Client: My target is a bacterial RelE/StbE replicon stabilization toxin: MTYSLKFHPDALEEWGNLPEPVKNYFKNKLEQRLENPHTPKSRLSGGYNLYKIKRMRPAFRLTYHVNDTELIVTALSVGKRDGEVYKEMLKRLNNN

The starting antibody Fv is: VH: QVQLQQSGPRLVRPSQTLSLTCAISGDSVSSSSAAWSWIRQSPSRGLEWLGRTHYKSRWKNDYAVSVKSRITVNPDTSRNQFTLQLNSVTPEDTALYYCARTPRSRYFGGFDYWGQGTLVTVSS VL: QSALTQPASVSGSPGQSITISCTGTSSDIGFFAQVSWYQQHPDKAPKVLLYDVNKRPSGVSSRFSGSKSGNTASLTISGLQAEDQADYHCSSVADNGLVVFGGGTKLTVL

Folding the sequences together gives this model.
Amino acid sequence: MTYSLKFHPDALEEWGNLPEPVKNYFKNKLEQRLENPHTPKSRLSGGYNLYKIKRMRPAFRLTYHVNDTELIVTALSVGKRDGEVYKEMLKRLNNN
Amino acid sequence: QVQLQQSGPRLVRPSQTLSLTCAISGDSVSSSSAAWSWIRQSPSRGLEWLGRTHYKSRWKNDYAVSVKSRITVNPDTSRNQFTLQLNSVTPEDTALYYCARTPRSRYFGGFDYWGQGTLVTVSS
Amino acid sequence: QSALTQPASVSGSPGQSITISCTGTSSDIGFFAQVSWYQQHPDKAPKVLLYDVNKRPSGVSSRFSGSKSGNTASLTISGLQAEDQADYHCSSVADNGLVVFGGGTKLTVL
Repeated sequence: MTYSLKFHPDALEEWGNLPEPVKNYFKNKLEQRLENPHTPKSRLSGGYNLYKIKRMRPAFRLTYHVNDTELIVTALSVGKRDGEVYKEMLKRLNNN
Repeated sequence: QVQLQQSGPRLVRPSQTLSLTCAISGDSVSSSSAAWSWIRQSPSRGLEWLGRTHYKSRWKNDYAVSVKSRITVNPDTSRNQFTLQLNSVTPEDTALYYCARTPRSRYFGGFDYWGQGTLVTVSS
Repeated sequence: QSALTQPASVSGSPGQSITISCTGTSSDIGFFAQVSWYQQHPDKAPKVLLYDVNKRPSGVSSRFSGSKSGNTASLTISGLQAEDQADYHCSSVADNGLVVFGGGTKLTVL
């Protein structure tokens, strides 16, 4: 099954502020995740169908939600700090 | 029900500033659930998105690359309207201008309400 | 000119199905699943038919459907009717968050 990619509007703004190498890294990882977005090692606690993608140097995180009914992956937050990225993810999930 | 009512001059001389106003009823220009855009249409270029303003914690504006150096979109919360200013116009800015709304749930795409359109001619 | 390419015109007979394509770059249309389609009759503002590739607003006939594969989105109109004669426009949210439009397609119902 092939999933489609959407960005939350606030995540799109954060995306636009990313350095180009970081943006390319996440583009490549998201392409892989769209083919199999349920990746157990990347699953986040505290919510259903929430996942993260990490980059290590420099450290960045991207979070996403998977809607299996519509086959949509929605990027919810991206940034440097785990705490802020996770907090914004939860806020935006409820404001879908 | 949301309605967008446009106003502004229909003739503008080259090098002057084109100014149009879009008055909103049935919604608020400062609603965090919507964004407010200007779009123009000409026979040679079809529909062309020019820019938008939206409020979330702060006002944010985004502009098309083709007009970014000349355009300003201004919200006016007291009158519940938003304006287009396009500086240094040329005859190639002659077009039918629309204002339009995008609900936030459509992530700034899928314009659901449009103004009636204003044909602006730029000529000597 | 237009960031998205549509055929300039399409024609069909009542009862037939027709498809209008909308193609652009990966950055302009390929990255997000956020494509919309608009119908425009003469002297009228555009009216949204579809958003998010294939979602219909309330009041839009199920005869209108949409799809996207890679860098190409498609609008399909089934059971073509005389009132479908109009201009059709596609748009996309590009990967920089800006909106781009196609050049438009004139549909003639024969």

How does it sit?

Consultant: Numbering runs sequentially along each chain, and residues not marked heavy or light are the target's. Heavy Lys56, Lys60 and Arg104 form salt bridges with helical Asp10 and Glu13. Light Phe31 rests against Leu5, Trp15 and Lys27, while light Ala33 makes a backbone hydrogen bond with strand residue Leu5. All structures and outcomes here are computed predictions, not laboratory measurements.

Client: What does heavy Y107D do?

Consultant: This CDR-H3 tyrosine lies along Lys6, Phe7, His8 and Pro9. The substitution is predicted to stabilize the complex, making this mutant the current lead. Aspartate only grazes Lys6, but the pose shifts and heavy His54 and Arg104 reach Glu13, which may explain the gain.

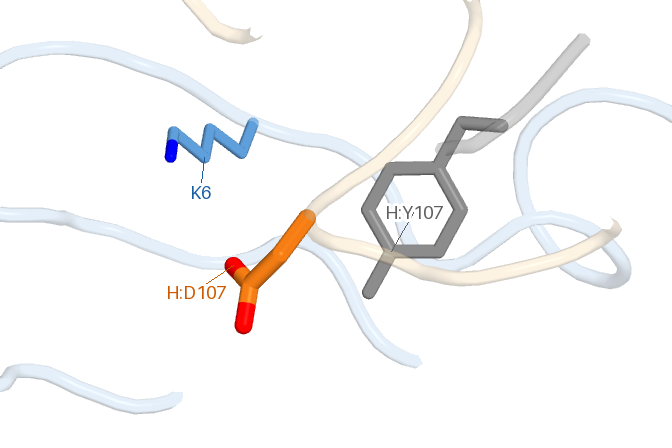
Heavy Y107D near Lys6, with the old binder overlaid on the new pose, old side chain gray, new orange and target residues blue. In every panel, a dashed line is a polar contact in that particular model; the text counts only contacts that most of the models share.

Client: And heavy R104F?

Consultant: That CDR-H3 arginine touches Pro9 and pairs with Asp10 and Glu13. Phenylalanine is predicted to destabilize the complex greatly. No reliable pose emerges, plausibly because a neutral ring cannot complement those acids.

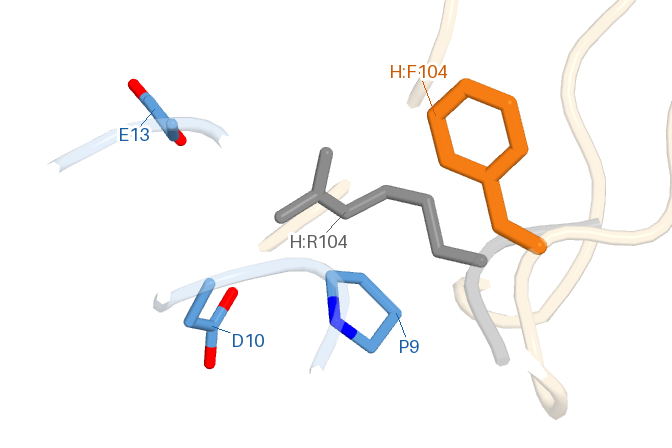
Heavy R104F with Pro9, Asp10 and Glu13.

Client: What about heavy R106D?

Consultant: Here the CDR-H3 arginine contacts His8 and Thr74 and pairs with Glu70. Strong destabilization is predicted. The pose is uncertain, though repulsion from Glu70 could contribute.

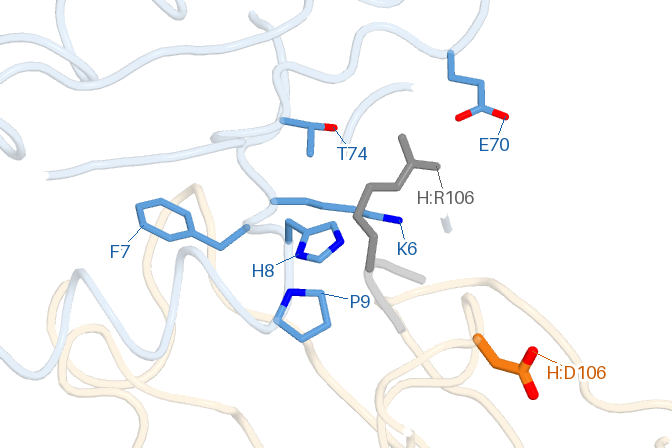
Heavy R106D overlaid on the earlier pose, with target residues including His8, Glu70 and Thr74.

Client: How does light F32I fare?

Consultant: This CDR-L1 ring touches Leu5, Phe7, Leu12 and Trp15. Isoleucine is predicted to stabilize the complex and joins the current lead. It keeps only Phe7, which light Phe31 now also reaches. Perhaps a smaller side chain lets its neighbor settle.

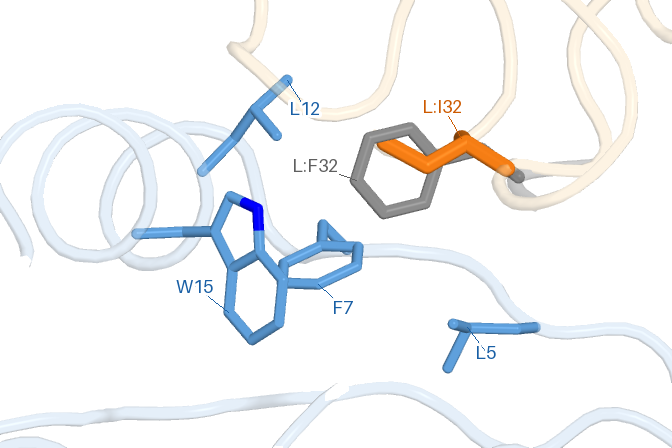
Light F32I among Leu5, Phe7, Leu12 and Trp15.

Client: And heavy R106S/light F31I?

Consultant: Heavy Arg106 now contacts Lys6, Glu70 and Thr74, while light Phe31 nestles among Leu5, Phe7, Trp15, Lys27, Leu30 and Glu31. Together the substitutions are predicted to destabilize the complex severely. Serine hardly engages, and isoleucine loses Phe7, Trp15 and Leu30. Either loss could be responsible.

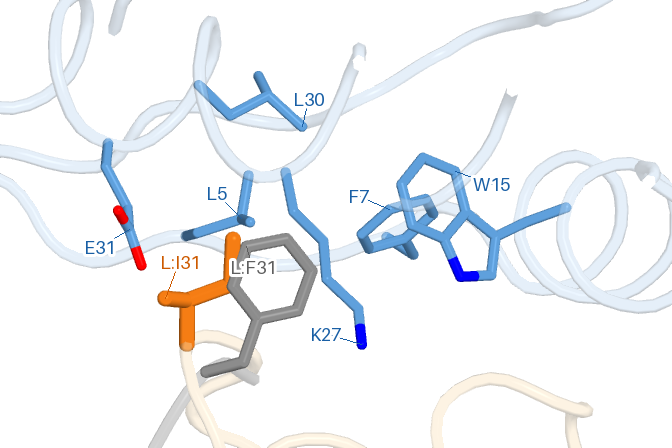
Light F31I with Leu5, Phe7, Trp15, Lys27, Leu30 and Glu31.

Client: What happens with heavy R106Y?

Consultant: The arginine pairs with Glu70 and hydrogen-bonds to Thr74. The prediction is a much less stable complex. Tyrosine finds no consistent partner, and heavy His54 and Arg104 lose their bonds to Glu13, suggesting effects beyond this position.

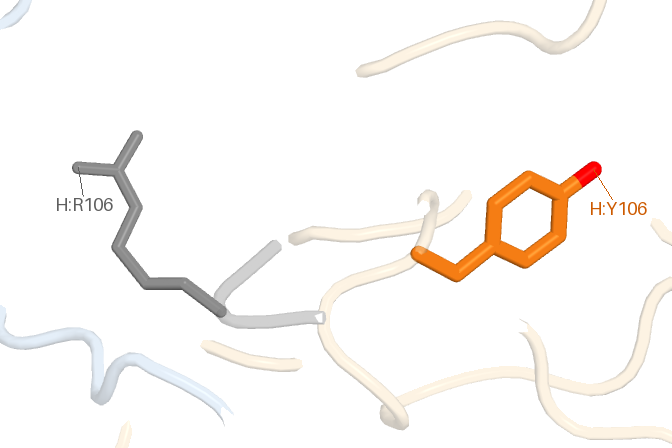
Heavy R106Y, with the old binder overlaid on the new pose and no target residue near enough to draw.

Client: And heavy H54Y?

Consultant: This CDR-H2 histidine hydrogen-bonds to Glu13. Predicted stability is essentially unchanged, so histidine stays. Tyrosine still leans on Glu13, and new packing elsewhere may offset heavy Arg106 losing Glu70 and Thr74.

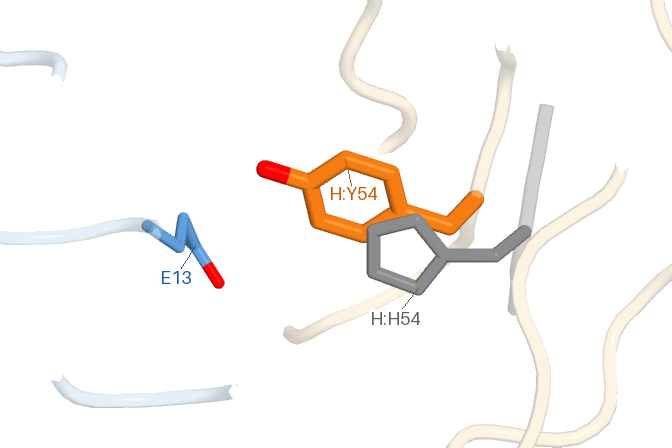
Heavy H54Y beside Glu13.

Client: What of heavy R104E?

Consultant: Arginine there meets Pro9, Asp10 and Glu13. Reversing its charge is predicted to destabilize the complex. The pose moves, glutamate merely brushes Lys6, and heavy Lys56 loses its bridge to Asp10. The acidic patch probably repels the new acid.

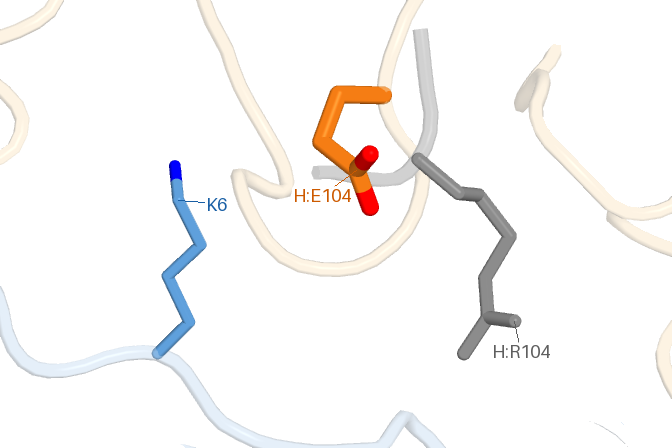
Heavy R104E near Lys6, with the old binder overlaid on the new pose.

Client: And light F31I alone?

Consultant: The ring spans strand residues Leu5 and Phe7 and helical Trp15, Lys27, Leu30 and Glu31. Isoleucine is predicted to destabilize the complex sharply. It gains Leu34 but loses Phe7, Trp15 and Leu30, and light Ala33 loses its backbone bond. A branched side chain apparently fills this pocket poorly.

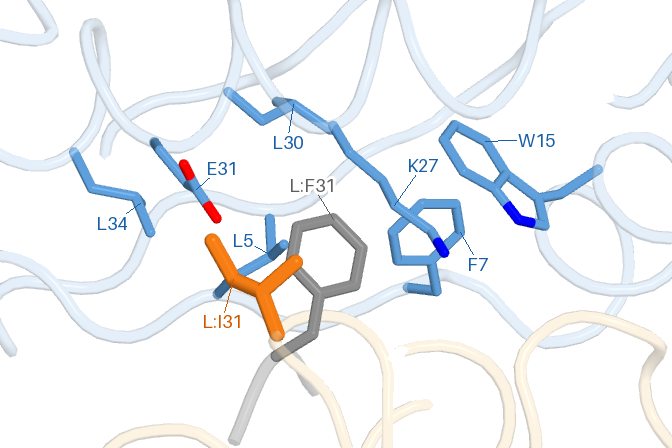
Light F31I with target residues including Phe7, Trp15, Leu30 and Leu34.

Client: How about heavy R104N?

Consultant: This replaces the arginine bridging Asp10 and Glu13. A large loss of stability is predicted. Asparagine retains Pro9 but neither salt bridge, and the pose shifts, separating heavy Asp107 from its partner Lys6. Polarity without positive charge seems insufficient.

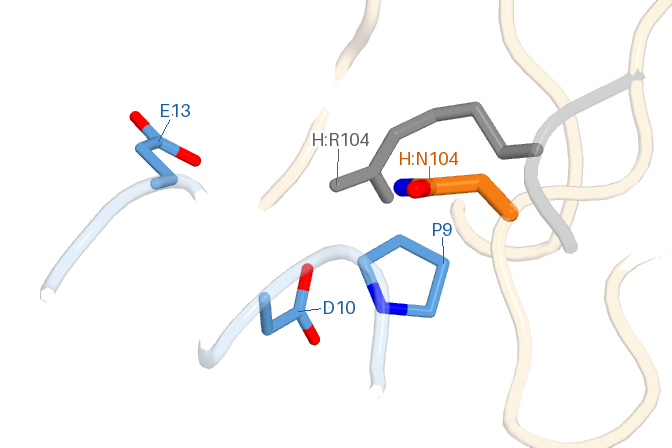
Heavy R104N with Pro9, Asp10 and Glu13.

Client: And light F31A?

Consultant: Phenylalanine occupies the pocket around Phe7 and Trp15. Trimming it is predicted to destabilize the complex greatly. Alanine scarcely reaches Leu5, presumably leaving the pocket empty.

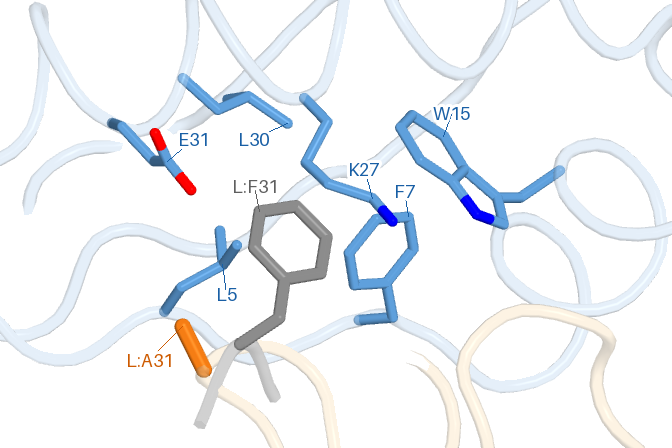
Light F31A with Leu5, Phe7, Trp15, Lys27, Leu30 and Glu31.

Client: What about heavy D107N/light F31V?

Consultant: The aspartate pairs with Lys6, and the phenylalanine fills that same pocket. This mutant's complex is predicted to be far less stable. Asparagine hydrogen-bonds to the Phe7 backbone and touches Pro9 and Leu12, while valine keeps only Lys27 and Glu31. Losing the ring is a plausible cause, but neither substitution is isolated.

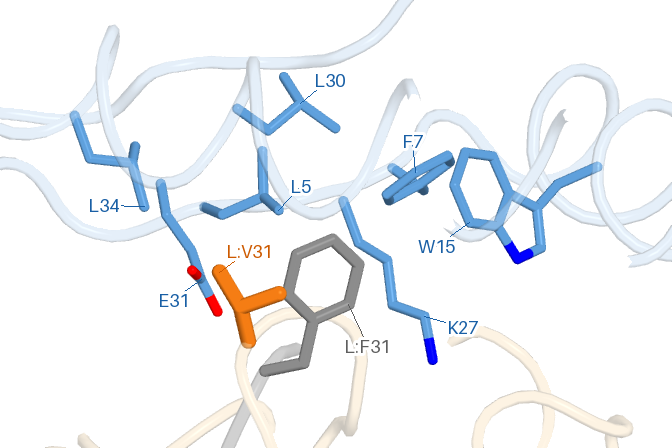
Light F31V with target residues including Phe7, Trp15, Lys27 and Glu31.

Client: And heavy K60R/light A33S?

Consultant: The CDR-H2 lysine pairs with Glu13, and the CDR-L1 alanine bonds to Leu5 through its backbone. The pair is predicted to stabilize the complex, and both enter the current lead. Those bonds persist, and arginine adds packing against Glu13. Light Gln34 gains a hydrogen bond to the Phe7 backbone, while heavy Arg106 trades Glu70 for His65. These contacts may help, though neither substitution can be credited separately.

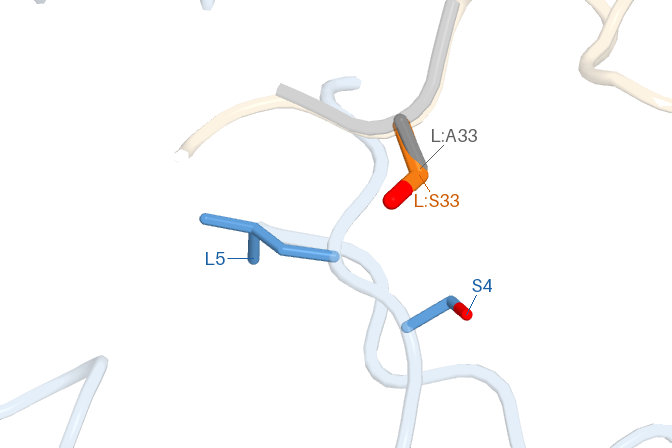
Light A33S beside Ser4 and Leu5.

Client: What does light G97F do?

Consultant: This CDR-L3 glycine only skims Leu12. Phenylalanine is predicted to destabilize the complex strongly. It packs against Leu12 and Glu13, but light Phe31 loses Glu31 and light Lys55 loses its bridge to Glu70. The bulk may disturb the light chain's seating.

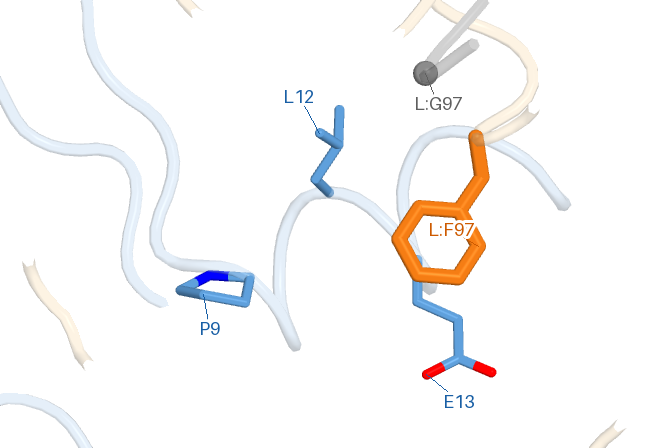
Light G97F with Pro9, Leu12 and Glu13.

Client: And light I32F?

Consultant: Isoleucine touches just Phe7. Restoring the ring is predicted to destabilize the complex greatly, so isoleucine stays. Phenylalanine regains Leu5, Leu12 and Trp15, so the contacts don't explain the result.

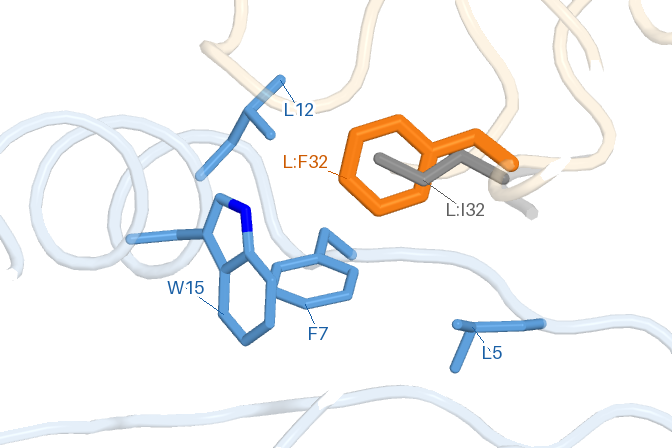
Light I32F among Leu5, Phe7, Leu12 and Trp15.

Client: Which design comes out best?

Consultant: Heavy K60R/Y107D with light F32I/A33S is predicted to form a far more stable complex than the start, with a confidently modelled interface. Its sequence is: VH: QVQLQQSGPRLVRPSQTLSLTCAISGDSVSSSSAAWSWIRQSPSRGLEWLGRTHYKSRWRNDYAVSVKSRITVNPDTSRNQFTLQLNSVTPEDTALYYCARTPRSRDFGGFDYWGQGTLVTVSS VL: QSALTQPASVSGSPGQSITISCTGTSSDIGFISQVSWYQQHPDKAPKVLLYDVNKRPSGVSSRFSGSKSGNTASLTISGLQAEDQADYHCSSVADNGLVVFGGGTKLTVL

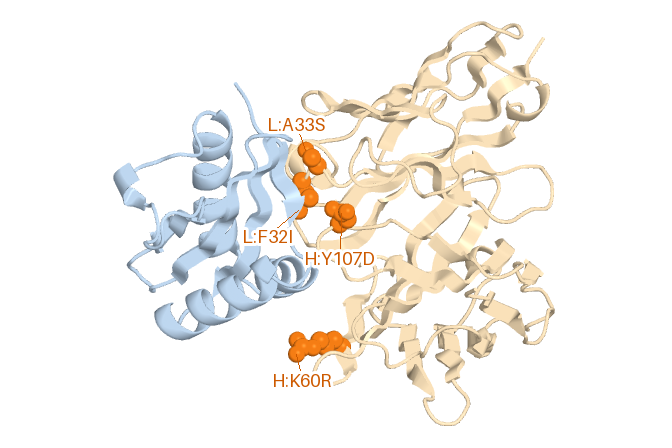
The final complex, target pale blue and binder pale orange, with side chains that differ from the start as orange spheres.

Client: So what does this target want?

Consultant: The predictions favor positive charge facing Asp10 and Glu13, from heavy Lys56, Arg60 and Arg104, and acids facing Lys6, from heavy Asp107 and light Asp52. They favor arginine at heavy 106, although its Glu70 bridge appears dispensable. In CDR-L1, they favor phenylalanine at light 31 in the pocket by Trp15, the smaller isoleucine at light 32, and a backbone bond from light 33 to Leu5. Heavy 54 accepts histidine or tyrosine. They argue against replacing heavy Arg104 or Arg106 with neutral or acidic residues, shrinking light Phe31, or placing phenylalanine at light 32 or 97, even where it touches more of the target.